Nanobody recognition of a RICIN domain-containing protein

The target was a RICIN domain-containing protein from an unclassified Kitasatospora, possibly one domain of a larger chain.

Target sequence: MSAKTTIVVRNYSDGTSLAAGEGGRLRSRDSTARPQTWILTEVDSFGDGVGICTFSSTASPGTCLQAAGVGAAVTHEAGDGESSAQLWVVEPGGETTIGAVGSRGAVLQGNGPDAPVTLVRARGTLNQRWILHAE

The site combined strands bearing nonpolar side chains with loops and several charged residues. The binder was a 117-residue nanobody, numbered sequentially rather than by an antibody scheme.

Starting sequence: QVQLQESGGGLVQAGGSLRLSCAASGSISFFIKLGWYRQAPGKQRELVAVILVKKITYADSVKGRFTISRDNAKNTVYLQMDSLRPEDTAVYYCNAEDVGPQANEYWGQGTQVTVSS

Modelled complex:
């Protein structure tokens, strides 16, 4: 069975939160702004509790976090997670990288308030780590 | 250290079958991607089959003849090769990528498959 959890997604480095914006864009909301929620759905799991997940926007229903090319802004697009571009690797424990299944070695990066969220090569930097808060 | 070891290669006549196995020294449940590649003399290494999560992709040249599968209990990935042709002659390599954010990649040492006409 697929587990679903309503969450807030916050960047470890600055507390900005992941938000679905207009036109399929993602934006980072300032840490003091009201965050959006996402539905995290685990569709598979691997050793040590690593999940393969989709992130569905509650603010823009019917859309999911979707990887773009490496270096490009990540979007939210219609879908149900059957495309690997909408599948993400999530570590257990609530603090994690968010890795693109469709572009292995690339992870979600926050770039500060009101900036795009991008897909970049994993480098172990704090802005590539995220805190997933259950609501 | 993860080590991958292929077995099951050999000499077979055209139209025959072989089953390749790739045993991992650790649990294959940590591998998000498992695959088989091959390299014929004088040619570049090419993809044969891959499992990414649960999605299986085959090279066009082997579709319908080859089947990839994984057995997590035995920590093994398989390549069943049916209706073999001389052009399938190559060294076959097992390949894996772990689930970690840096996607560490591992290769076996290869097993020779020779298909005689």
């Amino acid at each position: 069975m697929s587990a679903k959890t309503t969450i807030v997604v916050r960047n470890y480095s600055d507390g900005t939160s992941l938000a679905a914006g207009e036109g399929g864009r993602l934006r980072s909301r300032d840490s003091t702004a009201r965050p959006q929620t996402w539905i995290l759905t685990e569709v598979d799991s691997f050793g040590d509790g690593v999940g393969i997940c989709t992130f569905s926007s509650t603010a823009s229903p019917g859309t999911c976090l979707q990887a773009a090319g490496v270096g490009a802004a990540v979007t939210h697009e219609a879908g149900d997670g059957e495309s690997s571009a909408q599948l993400w690797v999530v570590e257990p424990g609530g603090e994690t990288t968010i890795g693109a299944v469709g572009s292995r070695g690339a992870v979600l990066q926050g770039n500060g308030p009101d900036a795009p969220v991008t897909l970049v090569r994993a480098r172990g930097t704090l802005n590539q780590r995220w805190i997933l808060h259950a609501e | 250290q993860v080590q991958l070891q292929e077995s099951g290669g050999g000499l077979v006549q055209a139209g025959g079958s072989l089953r390749l196995s790739c045993a991992a020294s650790g649990s294959i449940s940590f591998f998000i991607k498992l695959g088989w590649y091959r390299q014929a003399p004088g040619k570049q290494r090419e993809l044969v089959a891959v499992i990414l999560v649960k999605k299986i992709t085959y090279a066009d040249s082997v579709k319908g003849r080859f089947t990839i599968s994984r057995d997590n209990a035995k920590n093994t990935v398989y390549l069943q090769m049916d209706s073999l042709r001389p052009e399938d002659t190559a060294v076959y390599y097992c390949n894996a990528e772990d689930v970690g954010p840096q996607a560490n990649e591992y290769w076996g040492q290869g097993t020779q498959v020779t298909v005689s006409s």

All structures and binding effects described here were predicted, not measured.

In the starting design, the first reference, CDR1 lay against target Phe46, Gly47 and Asp48. In CDR2, Val53 touched target Asp44 and Ile52, and Lys54 formed a salt bridge with Asp44. In CDR3, Val99 rested on target Phe46 and Val50, while the backbone of residues 98 to 100 hydrogen-bonded to target Arg104.

Trial 1, F31Y/G100L/A103S, scored below the reference. Binder Phe31 had only grazed target Phe46, whereas Tyr31 packed against Phe46, Asp48 and Val50 and hydrogen-bonded to Asp48. But the pose shifted, and binder Ser29 lost its backbone bond to target Gly47. The backbone bond to target Arg104 disappeared at binder position 100 and appeared at Ser103. The new contacts apparently did not offset the rearrangement.

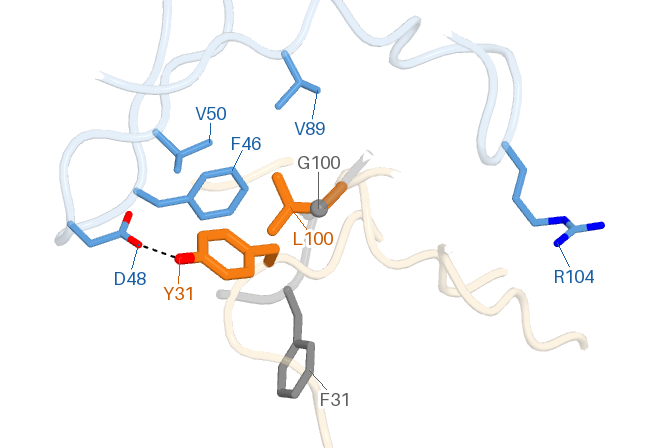
F31Y and G100L, with old side chains gray, new ones orange, and target residues including Phe46, Asp48 and Arg104 blue. Throughout, dashed lines are the polar contacts of just the one model drawn; some don't hold up in repeat predictions, and the text doesn't count them.

In trial 2, K54A/D98R/G100A was predicted to diminish binding sharply, and no reliable pose emerged. Binder Ala54 could not keep the salt bridge to target Asp44, and Arg98 put a positive charge where the binder had met target Arg104. Either could have contributed.

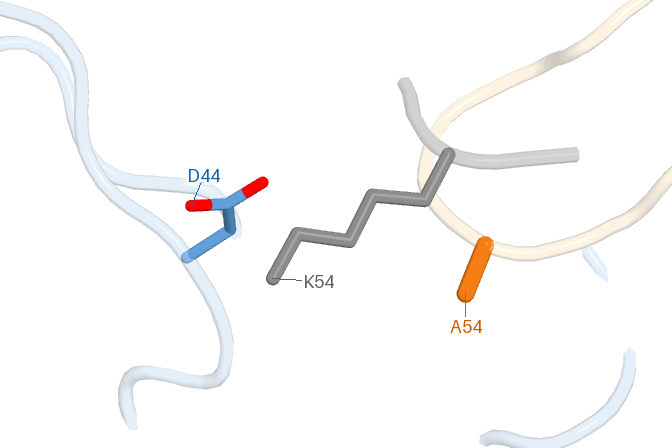
K54A beside target Asp44.

The predicted effect of F31I/V53Y/G100L, in trial 3, was positive. Binder Tyr53 kept valine's contacts, reached target Phe46 and Leu87, and hydrogen-bonded to Asp44. A ring tipped with a hydroxyl plausibly suited this nonpolar patch with an acidic edge. Binder Leu100 met target Val50 and Glu91 while retaining the backbone bond to Arg104, which also gained a salt bridge from binder Glu97. Binder Ile31 remained peripheral. Although no substitution could be credited alone, all three were carried into the new reference.

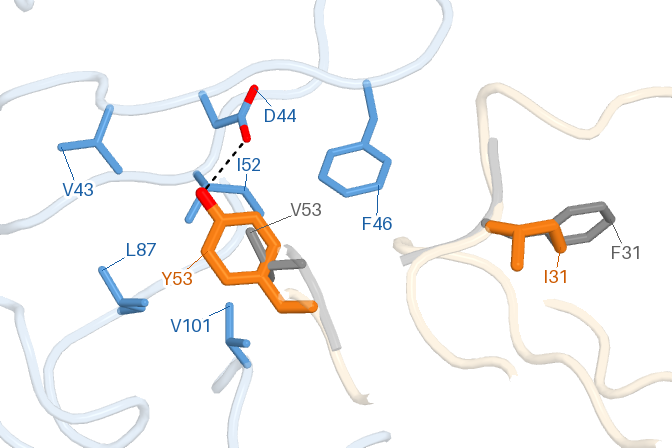
V53Y and F31I with target Asp44, Phe46, Ile52 and Leu87.

Trial 4, F30M/Y53T/V99T, scored far below this reference and could not be placed with confidence. It removed the binder's rings at position 30, against target Gly47 and Asp48, and at position 53. Binder Thr99, though shaped like valine, brought a hydroxyl to a position that had faced target Phe46, Val50 and Val89, probably a poor match.

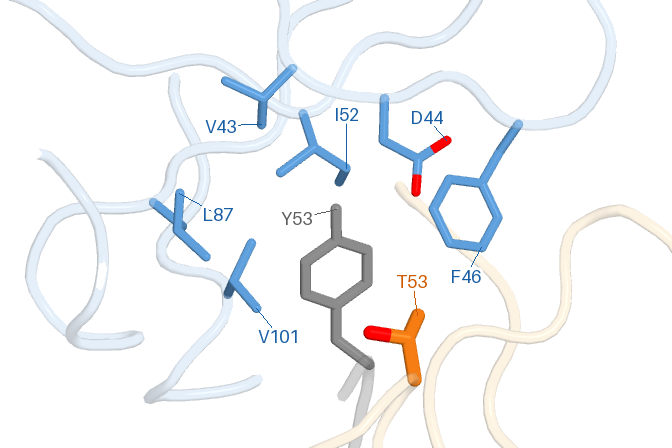
Y53T, laid onto the earlier design's pose, with target Asp44, Phe46 and Ile52.

For F30L/E97Q/L100F, in trial 5, the predicted effect was strongly negative, with no dependable pose. Neutral Gln97 could not preserve the binder's salt bridge to target Arg104. The binder also gave up its ring at position 30 and gained one at position 100, where leucine had touched target Val50 and Glu91.

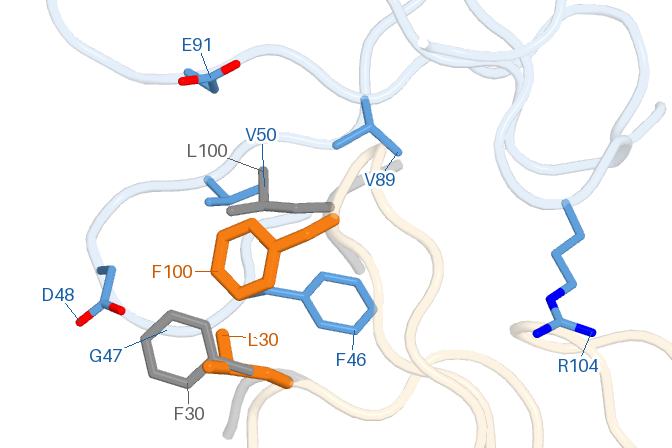
L100F and F30L with target Gly47, Asp48, Val50 and Glu91.

Trial 6, Y53V/I56P/Q102L, was predicted to diminish binding greatly. Binder Val53 touched only target Asp44, losing tyrosine's hydrogen bond and nonpolar contacts. Binder Leu102 kept glutamine's contact with target Ala122 but not those with Arg123 and Gly124, while position 56 made no lasting contact in either form. Salt bridges from binder Lys54 to target Asp44 and binder Glu105 to target Arg104 appeared, but seemingly could not make up for the losses.

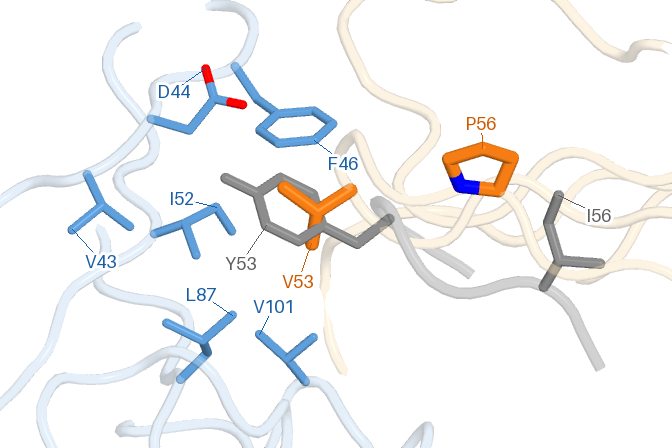
Y53V and I56P with target Asp44, Phe46, Ile52 and Leu87.

In trial 7, F30R/V99Q/P101T scored well below the reference and lacked a credible pose. Three nonpolar binder side chains became charged or polar: Phe30, Val99 and Pro101, which had lain on target Gly105 and Val107. Lost packing was a plausible cause, and replacing proline may also have loosened CDR3.

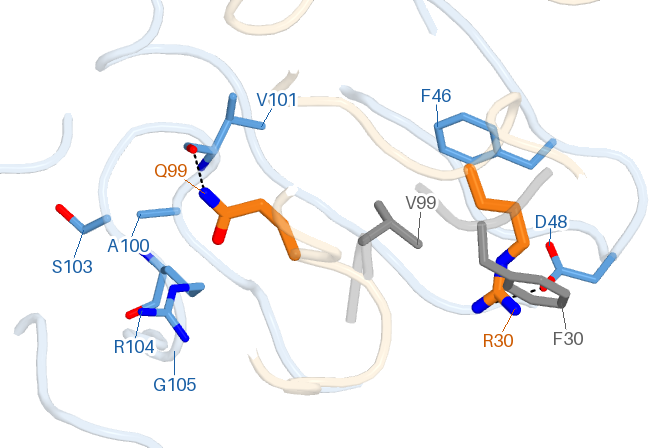
V99Q and F30R with target Phe46, Asp48 and Arg104.

Trial 8, D98L/L100H/Q102W, was predicted to boost binding. Binder Leu98 and His100 kept their backbone bonds to target Arg104, but position 100 no longer packed against Val50 and Glu91. Binder Trp102 merely brushed target Glu91, giving up glutamine's contacts with Ala122, Arg123 and Gly124. The contacts did not explain the gain. This variant became the reference.

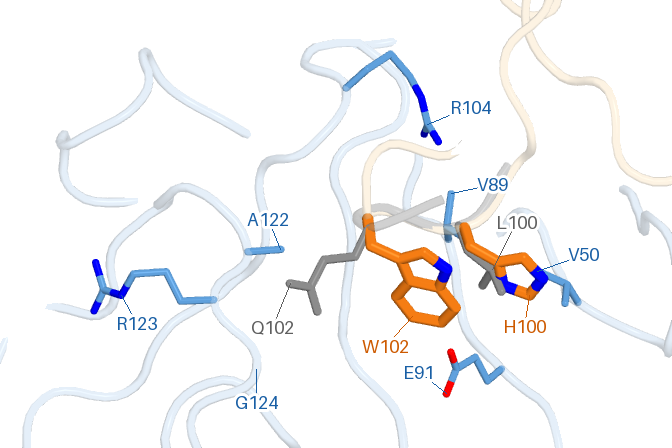
L100H and Q102W with target Glu91, Arg104 and Ala122.

The predicted effect of S29I/H100Q/P101Y, in trial 9, was markedly negative, and the pose was uncertain. In the reference, binder Ser29 and Pro101 made backbone hydrogen bonds with target Gly47 and Gly105, respectively, and His100 made one with Arg104. Such close approaches may have left little room for the larger Ile29 and Tyr101.

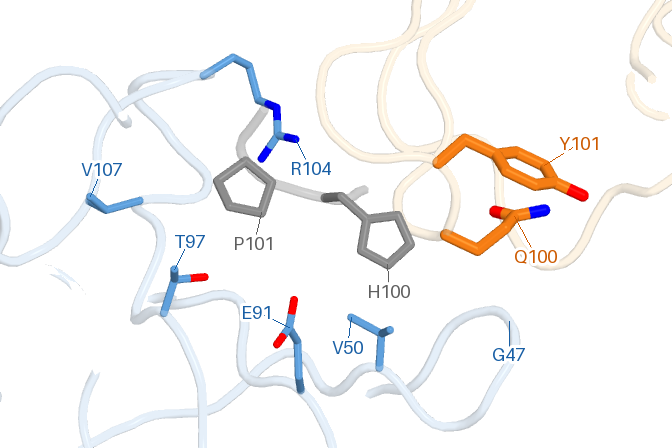
P101Y and H100Q, laid onto the earlier design's pose, with target Arg104 and Val107.

S29V/K54Q/V99Q scored far below the reference in trial 10, without a trustworthy pose. Binder Lys54 by then made only marginal contact with target Asp44. Likelier causes were the branched Val29 in place of the binder's small serine, and the polar Gln99 at a position that had faced target Phe46, Val50 and Val89.

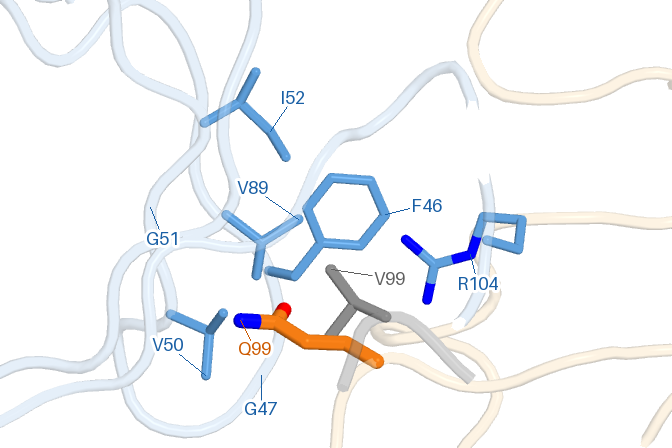
V99Q, laid onto the earlier design's pose, with target Phe46, Val50 and Val89.

Trial 11, F30N/Y53V/L98D, was predicted to diminish binding severely, and its placement was unreliable. It restored two starting residues, undoing binder Tyr53, which now also touched target Val101, and Leu98. Because the starting design had bound in the model with Val53 and Asp98, losing binder Phe30 against target Gly47 and Asp48 may have added to the damage.

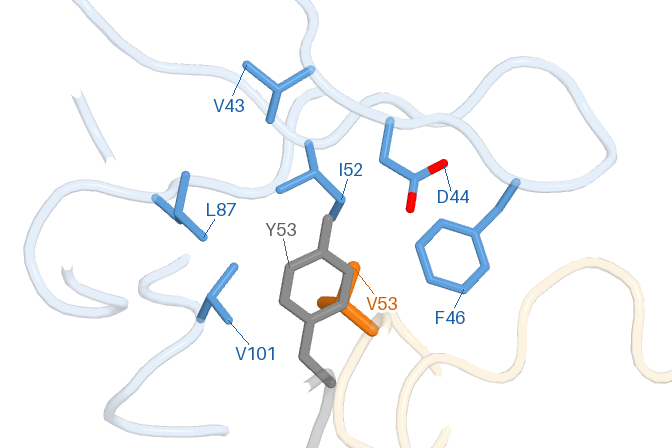
Y53V with target Asp44, Ile52, Leu87 and Val101.

In trial 12, S29W/L52W/W102N had a large negative predicted effect and gave no convincing pose. Binder Trp102 had contributed little direct contact. The new tryptophans, however, replaced binder Ser29 beside target Gly47 and binder Leu52 against target Arg104, and may have crowded either spot.

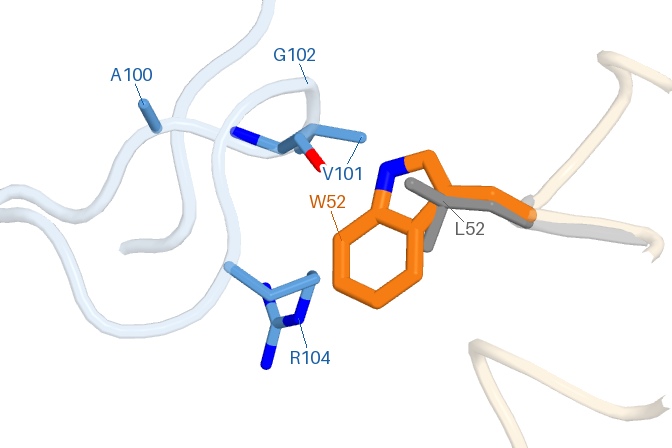
L52W, laid onto the earlier design's pose, with target Val101 and Arg104.

Trial 13, S29H/F30I/Y53V, also scored far below the reference, with its pose unresolved. It altered both binder residues at target Gly47 and Asp48 while shortening Tyr53, so it probably weakened CDR1 and CDR2 contacts together.

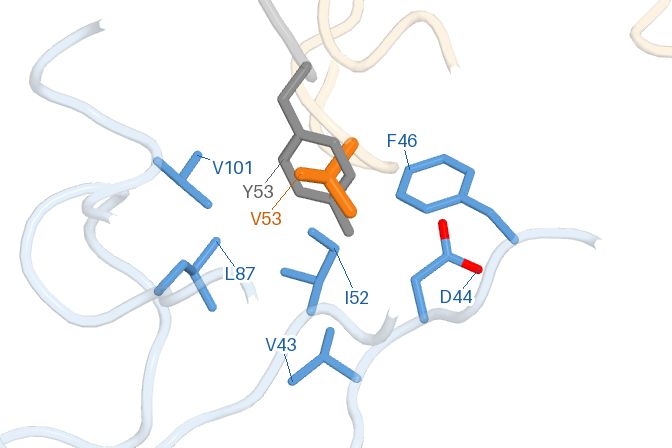
Y53V with target Asp44, Phe46 and Leu87.

F30S/I32L/W102Y, in trial 14, was predicted to diminish binding substantially. Binder Ser30 hydrogen-bonded to target Asp48 but lacked phenylalanine's packing, and binder Tyr102 gained contacts with target Ala122, Arg123 and Gly124. Target Arg104 lost its packing with binder residues 32 and 52 and its backbone bond from binder Val99, although Leu32 still touched target Phe46. New peripheral contacts appeared to be worth less than the central ones lost.

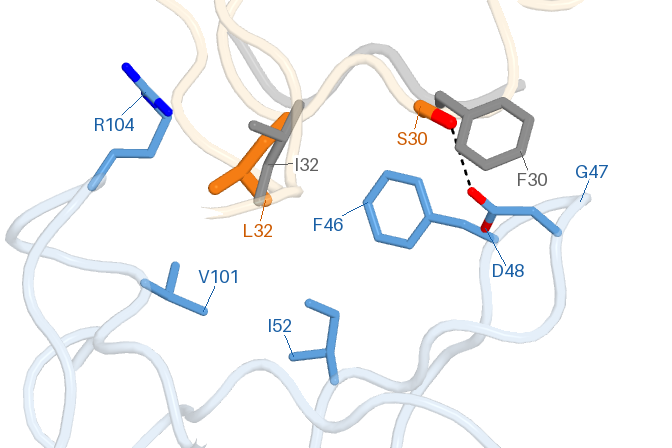
I32L and F30S with target Phe46, Gly47, Asp48 and Arg104.

For S29F/Y53F/L98Q, in trial 15, the predicted effect was strongly negative, and no firm pose was found. Binder Phe53 kept the ring but lacked the hydroxyl for bonding to target Asp44. That loss could not be separated from the added bulk at binder position 29 or the change at 98, whose backbone had bonded to target Arg104.

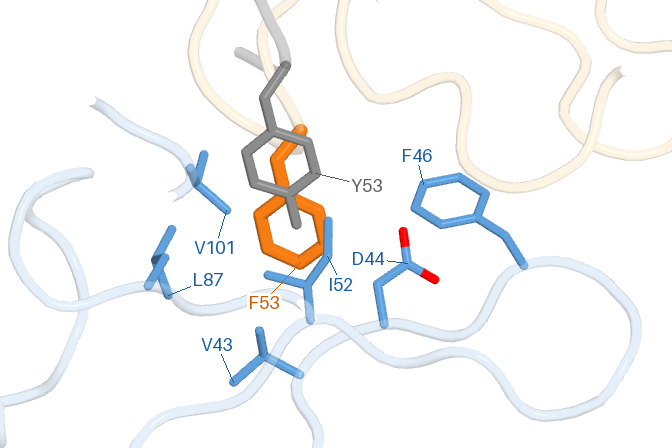
Y53F with target Asp44, Phe46 and Ile52.

The best design was that of trial 8, carrying F31I/V53Y/D98L/G100H/Q102W. It scored far above the starting design, with moderate confidence in its predicted interface.

Final sequence: QVQLQESGGGLVQAGGSLRLSCAASGSISFIIKLGWYRQAPGKQRELVAVILYKKITYADSVKGRFTISRDNAKNTVYLQMDSLRPEDTAVYYCNAELVHPWANEYWGQGTQVTVSS

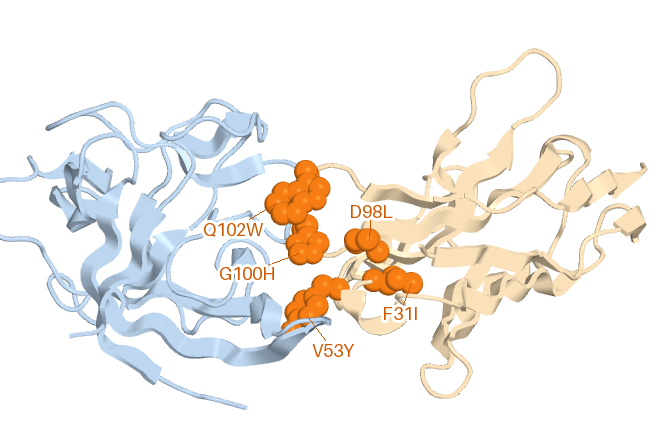
The final complex, target pale blue and binder pale orange, with side chains that differ from the start as orange spheres.

The predictions favored a binder that covered the target's nonpolar strands and held Arg104, although every trial combined substitutions, so individual preferences remained inferences. Binder position 53 was best served by tyrosine, packing on target Phe46, Ile52 and Leu87 and hydrogen-bonding to Asp44. Position 99 favored a compact nonpolar valine against target Phe46, Val50 and Val89. A small Ser29 and an aromatic Phe30 suited target Gly47 and Asp48, and binder Pro101 suited target Gly105 and Val107. Target Arg104 was best met by the acidic binder Glu97, packing from Ile32 and Leu52, and backbone bonds from residues 98 to 100, where the side chains at 98 and 100 had some latitude. The changes to avoid were added bulk at binder position 29, polar groups at 99, replacement of Phe30 or Tyr53, and peripheral contacts gained at the expense of the hold on target Arg104.